Editing an antibody Fv against a Lactiplantibacillus GH36 C-terminal domain-containing protein

Target sequence, possibly a single domain of the protein: MIKYQQLKSTFIKAHFYRLPTTRHVVAWLLVTADKKQAICCYLNGLNSAVKTQHPLPLHYLDAELTYSDSSGNSYTGHQLNTMGIPLKPTNADFTSQLIYLRQS

Starting VH and VL, each numbered sequentially: VH: EVQLVESGGGLVQPGGSLRLSCAASGYSISNYNTNWVRQAPGKGLEWVGRIAIYPGQIQYSGKFKGRFTISADTSKNTAYLQMNSLRAEDTAVYYCARFEYINDEYEYVWGQGTLVTVSS VL: DIQMTQSPSSLSASVGDRVTITCRSSQSLLFGDSNNFLEWYQQKPGKAPKLLIYKASTLESGVPSRFSGSGSGTDFTLTISSLQPEDFATYYCFQMWSKKATFGQGTKVEIK

Modelled complex:
């Protein structure tokens, strides 16, 4: 869960997007106005545990920028918007993944 | 249950080559980054490089001038470090490691390390 | 590339002393307003490193509360509030936010 304090100054004018997903999954994306930072949240519901790598298209990033996540992986905005970001496997319901992206 | 085991270290002459293996168990290397880190005797930790199978990226520290190559074989759940044109200063314990942020928490695994000695 | 500079390189202290170790990064490790992606590791001779602190100030599970981390942006501190005999070790700051991860050079803590 993203704490209000983490969002207050940097993301105060950020755009919020509900991402298209399959059943029993909810995902959203916060993108700063300049599109240089983003936070993706992915929530598993009941009977929807992620067993394999399932990329989640983000759609709303700047296709011309390159982004890094907090583990040092690098992506173009085009890749993230169309092919998606990989999700870590989980074998439990009601889990979340929080992915931080910044222009690299 | 989650484990990384390095192998392939040993004694090698300067100018020689050696391939290290990093066998993962308890998880698939396709889903996580695999890093190589080395430590010369009595010295600090030094990051060597990382492979991310998706999106298909390999990154290296610039200190090795293209002498080292990282690869992986997902069917064997194993990452590799190919070291060429070895020098005495490459003598070190070589670790493989996984570092990940998952659900706003840090998850990590280190192997036990394998010793590479470059000596005439 | 992000350079990580630790100070001091080594120190000696007595059991019960307060010990501070600093780490400076050449670029900010801050995401948003409050998330600093910096880790502190402890390493004892012959062992793989053990995580103490992640996100600059979050104590890893099972790590004694005498360890704490602070700082933001480019300047970070690891503090041991009351040094214990088992704290003899080398300490490293680490970042993996950039494409090329880096360790600080290490701080060796010797107990008198």

All structures and binding outcomes here were predicted by computer, not measured.

1. The first variant was VH Q57W with VL S34T+W97R+K99D. VH Q57 (CDR-H2) hydrogen-bonded to the target S74 backbone. In VL, S34 (CDR-L1) grazed target Q6, while in CDR-L3 W97 lay against target D69, S70, Y100 and R102, and K99 against S74. Under these edits, predicted affinity fell steeply, and the starting design remained the parent sequence, the best so far. No reliable pose emerged, leaving the cause unknown.

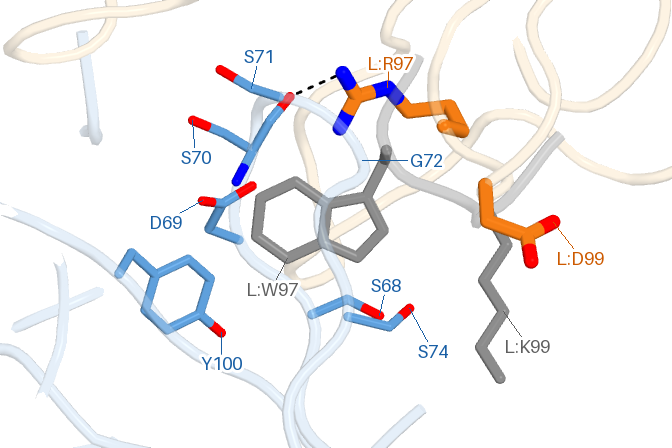
VL W97R+K99D near target D69, S70, S74 and Y100, with old side chains gray, new ones orange and target residues blue. Here and below, any dashes link polar atoms that lie close in one sampled model; the discussion ignores those that don't recur across predictions.

2. VH E100P replaced a CDR-H3 glutamate that formed a salt bridge with target K88. Should it be made, the prediction ran, recognition would deteriorate, so it was dropped. The pose was uncertain, but proline cannot pair with lysine and might also have strained the loop.

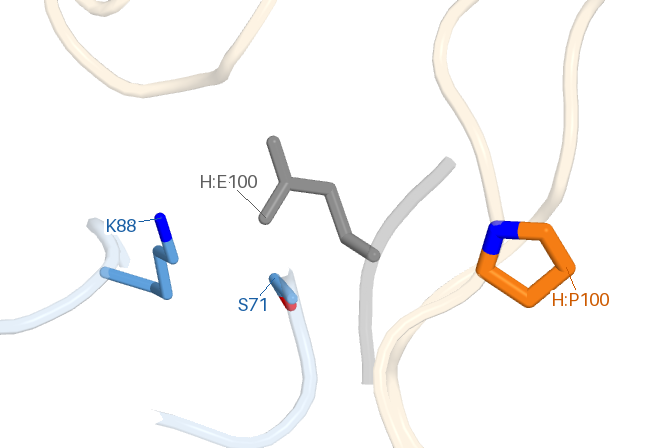
VH E100P overlaid on the earlier pose, near target S71 and K88.

3. Next came VH F99L+Y101G with VL F37L+K100Q. In CDR-H3, F99 brushed target S71, and Y101 touched S70 and bonded through its backbone to S71. VL F37 (CDR-L1) contacted target S70 and Y100; VL K100 (CDR-L3) had no stable partner. When these edits entered the parent sequence, predicted binding weakened, and they were discarded. Lost aromatic packing was a possible cause, but no dependable pose supported it.

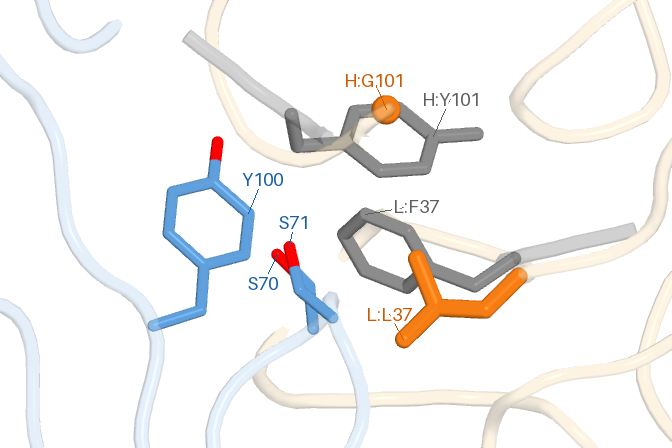
VL F37L and VH Y101G overlaid on the earlier pose, near target S70, S71 and Y100.

4. VH I102E changed a CDR-H3 residue with no lasting target contact. It was flagged as probably tighter in the prediction and joined the parent sequence. The glutamate formed a salt bridge with target K88, although VH N31 lost its bond there. An acid near this lysine plausibly contributed more than an idle hydrophobic group.

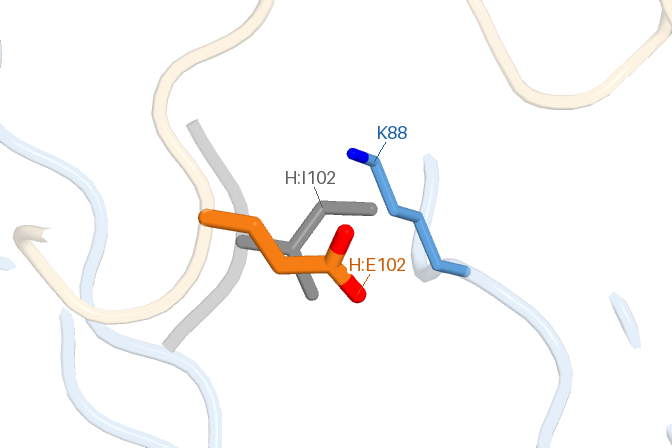
VH I102E beside target K88.

5. VL S34G+W97S altered a serine skimming target Q5 and Q6 and a tryptophan resting on target S70, Y100 and R102. On evaluation, this binder was predicted to bind more strongly and became the parent sequence. VL S97 hydrogen-bonded to the target S70 backbone and, through its own backbone, to R102; VL G34 made only slight contact. A small polar group may have fitted better, or glycine may have relaxed CDR-L1; neither edit was tested alone.

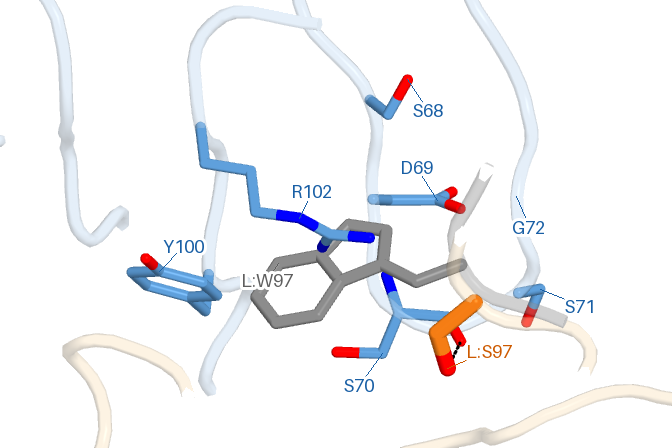
VL W97S near target S70, Y100 and R102.

6. This variant carried VH N31Y+Y54I and VL G34Q+N35Y. The backbone of VH N31 (CDR-H1) bonded to target K88, and VH Y54 (CDR-H2) touched target Y75 and P86 and bonded to the G84 backbone. In CDR-L1, G34 grazed target K3 and Q6, and N35 bonded to K3. Scored against the parent sequence, its predicted binding was far worse, and it was rejected. VH Y31 reached target P89, VH I54 kept only P86, VL Q34 bonded to Q6, and VL Y35 lay on L7 and Y100. These contacts apparently could not replace the lost polar ones.

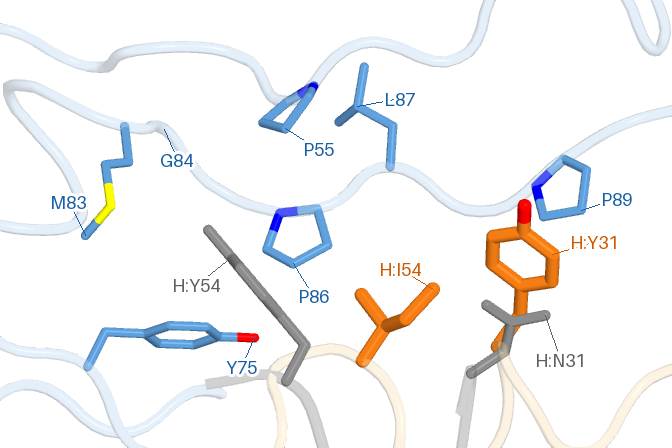
VH N31Y+Y54I near target Y75, G84, P86 and P89.

7. VH P55K replaced a CDR-H2 proline resting on target Y75. Under this edit, predicted affinity went down, and proline stayed. The lysine gained a salt bridge with target D69, but neighboring VH Y54 lost its hold on target Y75 and G84. The new charge pair perhaps did not repay the disturbance to the loop.

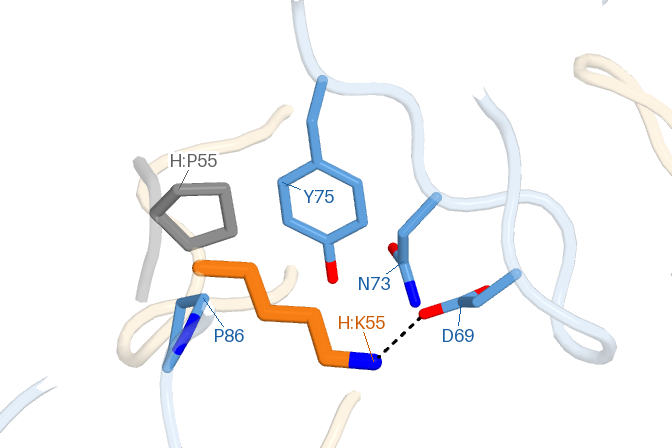
VH P55K near target D69, N73, Y75 and P86, with the old binder overlaid on the new pose.

8. VH P55V+E102L was paired with VL F31N+S98N. VH P55 touched target Y75, and VH E102 now simply lay against K88. VL F31 (CDR-L1) covered target Y100 and R102, while VL S98 (CDR-L3) brushed G72 and R102. Should these be made, recognition was expected to continue about unaltered; none was kept. VH V55 spread onto target N73 and P86, VH L102 still touched K88, and VL N31 bonded to R102. Such gains may have offset hydrogen bonds lost by VH N33 and Y54.

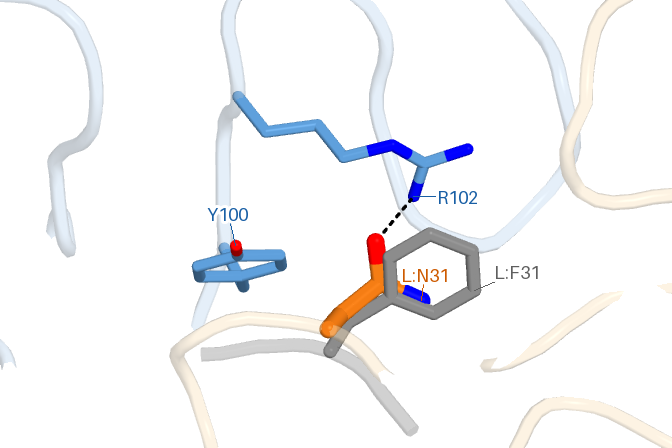
VL F31N beside target Y100 and R102.

9. The next edits were VH Y32N+N103S and VL G32D+F37K. VH Y32 (CDR-H1) leaned on target K88, and VH N103 (CDR-H3) bonded to the backbone of target S96 and L98. The VL G32 backbone (CDR-L1) bonded to target T10 and Y100, and VL F37 touched S70. With these introduced, predicted binding was greatly weakened, and the parent sequence stood. The complex could not be placed reliably, so no single edit could be blamed.

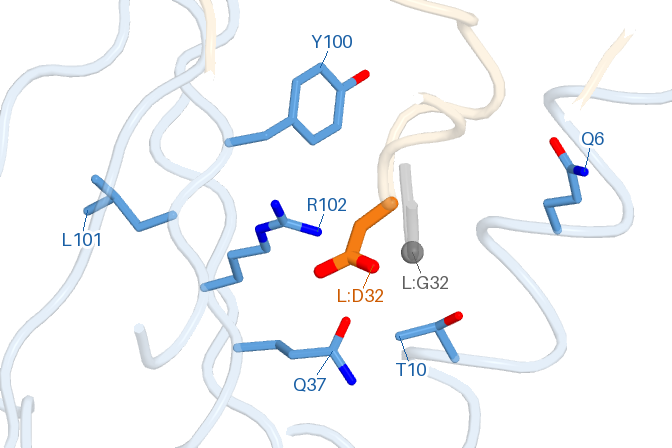
VL G32D near target T10, Q37 and Y100.

10. VL L30Q+F31W changed a CDR-L1 leucine grazing target Q6 and the phenylalanine over target Y100 and R102. It was flagged as probably much looser in the prediction and set aside. VL Q30 bonded through its backbone to target R102, and VL W31 extended onto S68, D69 and S70, yet VH N31, Y54 and N103 lost contacts. The larger ring may have shifted the whole Fv.

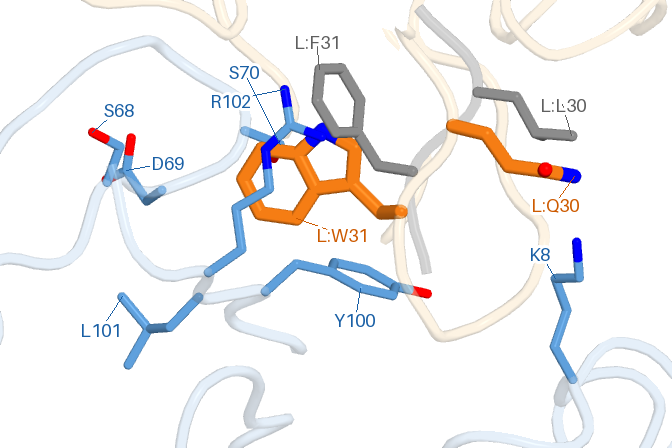
VL L30Q+F31W near target S68, D69, S70, Y100 and R102.

11. VH Y32F removed the hydroxyl from the ring against target K88. On evaluation, this binder was predicted to bind about as strongly as the parent sequence and was not adopted. Phenylalanine made the same contact, suggesting that the hydroxyl added little.

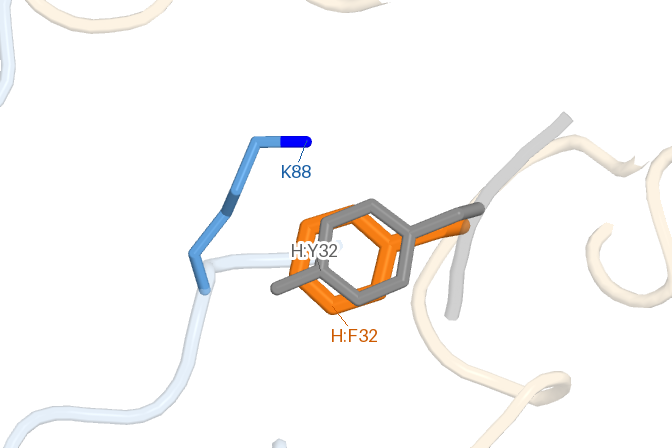
VH Y32F beside target K88.

12. VL G32E+N35G altered the glycine bonded to target T10 and Y100 and the asparagine bonded to target K3. Scored against the parent sequence, its binding was predicted to be worse, so it went no further. VL E32 lay against target Q37 without the old backbone bonds, and VL G35 had no steady partner. Either loss could have mattered.

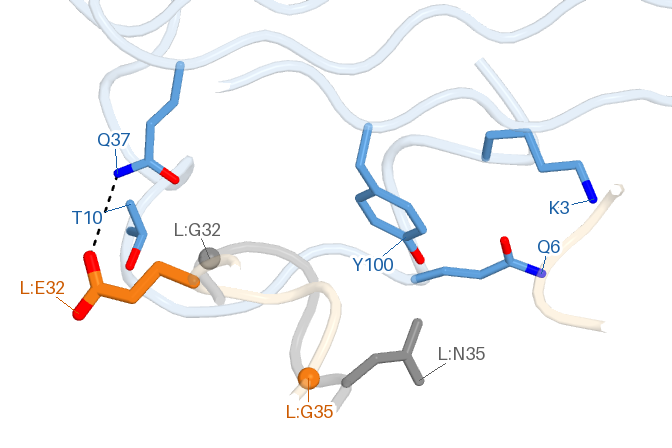
VL G32E+N35G near target K3, T10, Q37 and Y100.

13. VL G32N+G34S replaced both CDR-L1 glycines, the first bonded to target T10 and Y100, the second skimming K3 and Q6. Under these edits, predicted affinity dropped sharply, and both glycines stayed. VL N32 merely touched target Y100, VL S34 grazed Q6, and VL N35 lost its K3 bond. The loop may have needed glycine's backbone freedom to settle against the target.

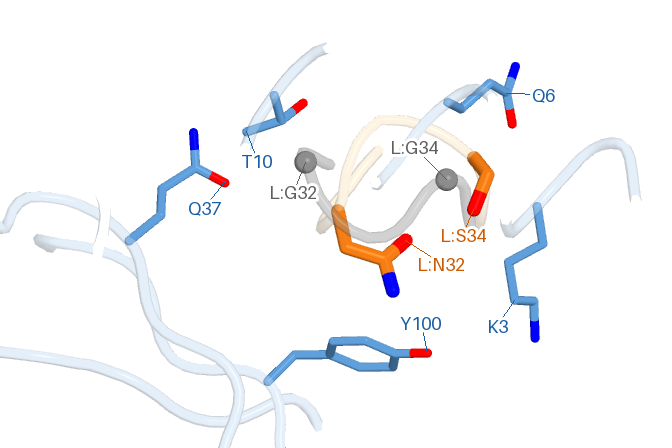
VL G32N+G34S near target K3, Q6, T10 and Y100.

14. This variant combined VH Y32G+I58T+N103Y with VL F37P. VH Y32 touched target K88, VH I58 (CDR-H2) had no steady contact, VH N103 bonded to target S96 and L98 and touched Q97, and VL F37 rested on S70. Should all be made, recognition was predicted to improve, and they entered the parent sequence. VH Y103 kept the S96 backbone bond and lay across target S96 and Q97. VH G32 and T58 had no stable partners, and VL P37 only brushed S70. Tyrosine covering the target strand was a plausible gain, though it was not isolated.

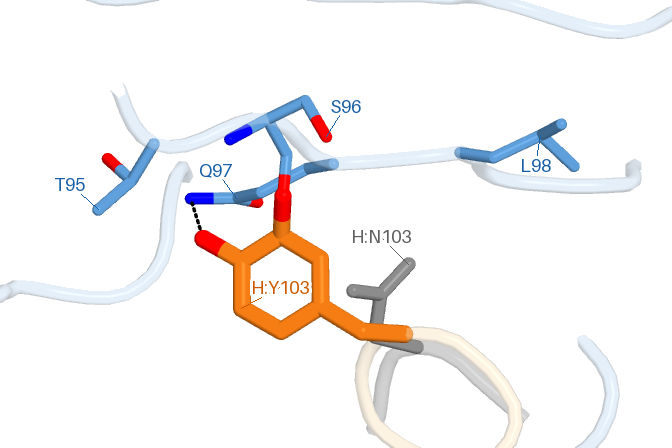
VH N103Y along target T95, S96, Q97 and L98.

15. VH Y103Q came with VL G32V+D33I+S97Q. VH Y103 covered target S96 and Q97, VL G32 bonded to T10 and Y100, VL D33 (CDR-L1) touched Y100, and VL S97 engaged S70 and R102. With these introduced, predicted binding was much weakened, and they were abandoned. VH Q103 kept the S96 bond, VL V32 and I33 reached target F11, and VL Q97 lost S70. Hydrophobic contact seemingly did not compensate for rearranging CDR-L1, where N35 again released target K3.

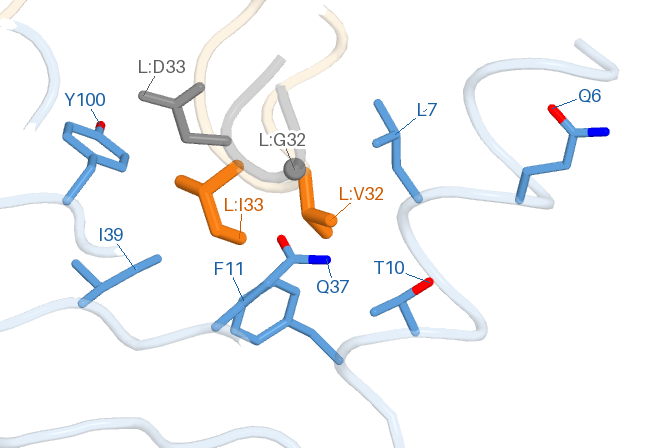
VL G32V+D33I near target T10, F11, Q37 and Y100.

16. VL D33Y replaced the aspartate lying against target Y100. It was flagged as probably far looser in the prediction and was not retained. No trustworthy pose resulted; the ring may have been too bulky, or the lost charge important.

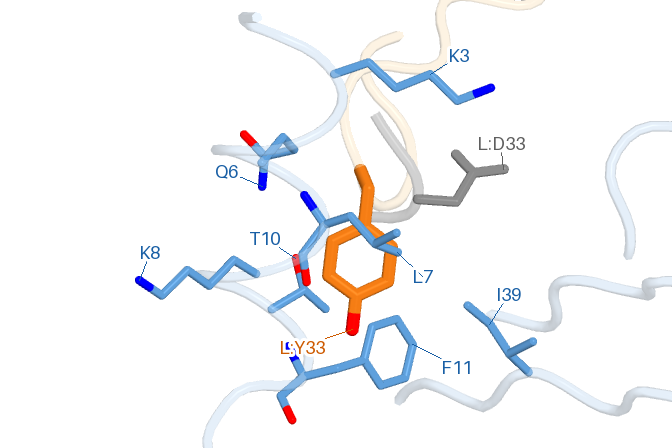
VL D33Y overlaid on the earlier pose, near target K3, Q6, L7, T10 and F11.

17. VH A52S+Y54N changed CDR-H2, where A52 grazed target N73 and Y54 touched target P55, Y75 and P86 and bonded to G84. On evaluation, this binder was predicted to bind about as strongly, and the parent sequence was kept. VH S52 gained a hydrogen bond to target N73, perhaps balancing the retreat of VH N54 to P86 alone.

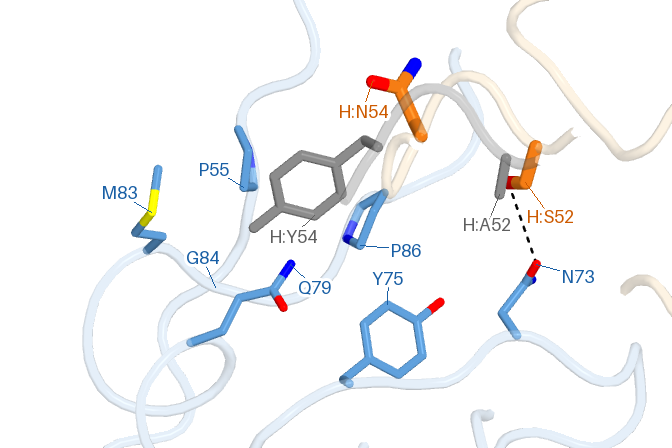
VH A52S+Y54N near target N73, Y75, G84 and P86.

The best design was variant 14, carrying VH Y32G+I58T+I102E+N103Y and VL S34G+F37P+W97S. It was predicted to bind far better than the start, with moderate confidence in the modelled interface.

Final sequence: VH: EVQLVESGGGLVQPGGSLRLSCAASGYSISNGNTNWVRQAPGKGLEWVGRIAIYPGQTQYSGKFKGRFTISADTSKNTAYLQMNSLRAEDTAVYYCARFEYEYDEYEYVWGQGTLVTVSS VL: DIQMTQSPSSLSASVGDRVTITCRSSQSLLFGDGNNPLEWYQQKPGKAPKLLIYKASTLESGVPSRFSGSGSGTDFTLTISSLQPEDFATYYCFQMSSKKATFGQGTKVEIK

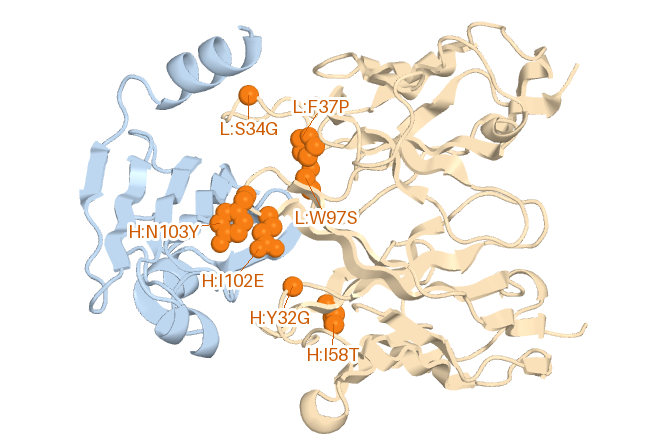
The final complex, with the target pale blue, the binder pale orange and side chains that differ from the start as orange spheres.

The predictions favored acidic side chains near target K88, at VH E100 and E102, although leucine at 102 was tolerated in combination. They favored keeping VH Y101, VH R50 and VL M96 against target S70 to G72, with a small polar residue at VL 97. Tyrosine at VH 103 appeared to suit target S96 and Q97, and VH Y54 and P55 suited the Y75 and P86 patch. Near target K3, T10 and Y100, the preferred CDR-L1 had glycines at 32 and 34, aspartate at 33 and asparagine at 35, though only position 33 was tested alone.

The predictions argued against bulkier residues in CDR-L1, proline at VH 100 and lysine at VH 55. A new salt bridge or broader packing was no guarantee of tighter predicted binding when existing contacts gave way.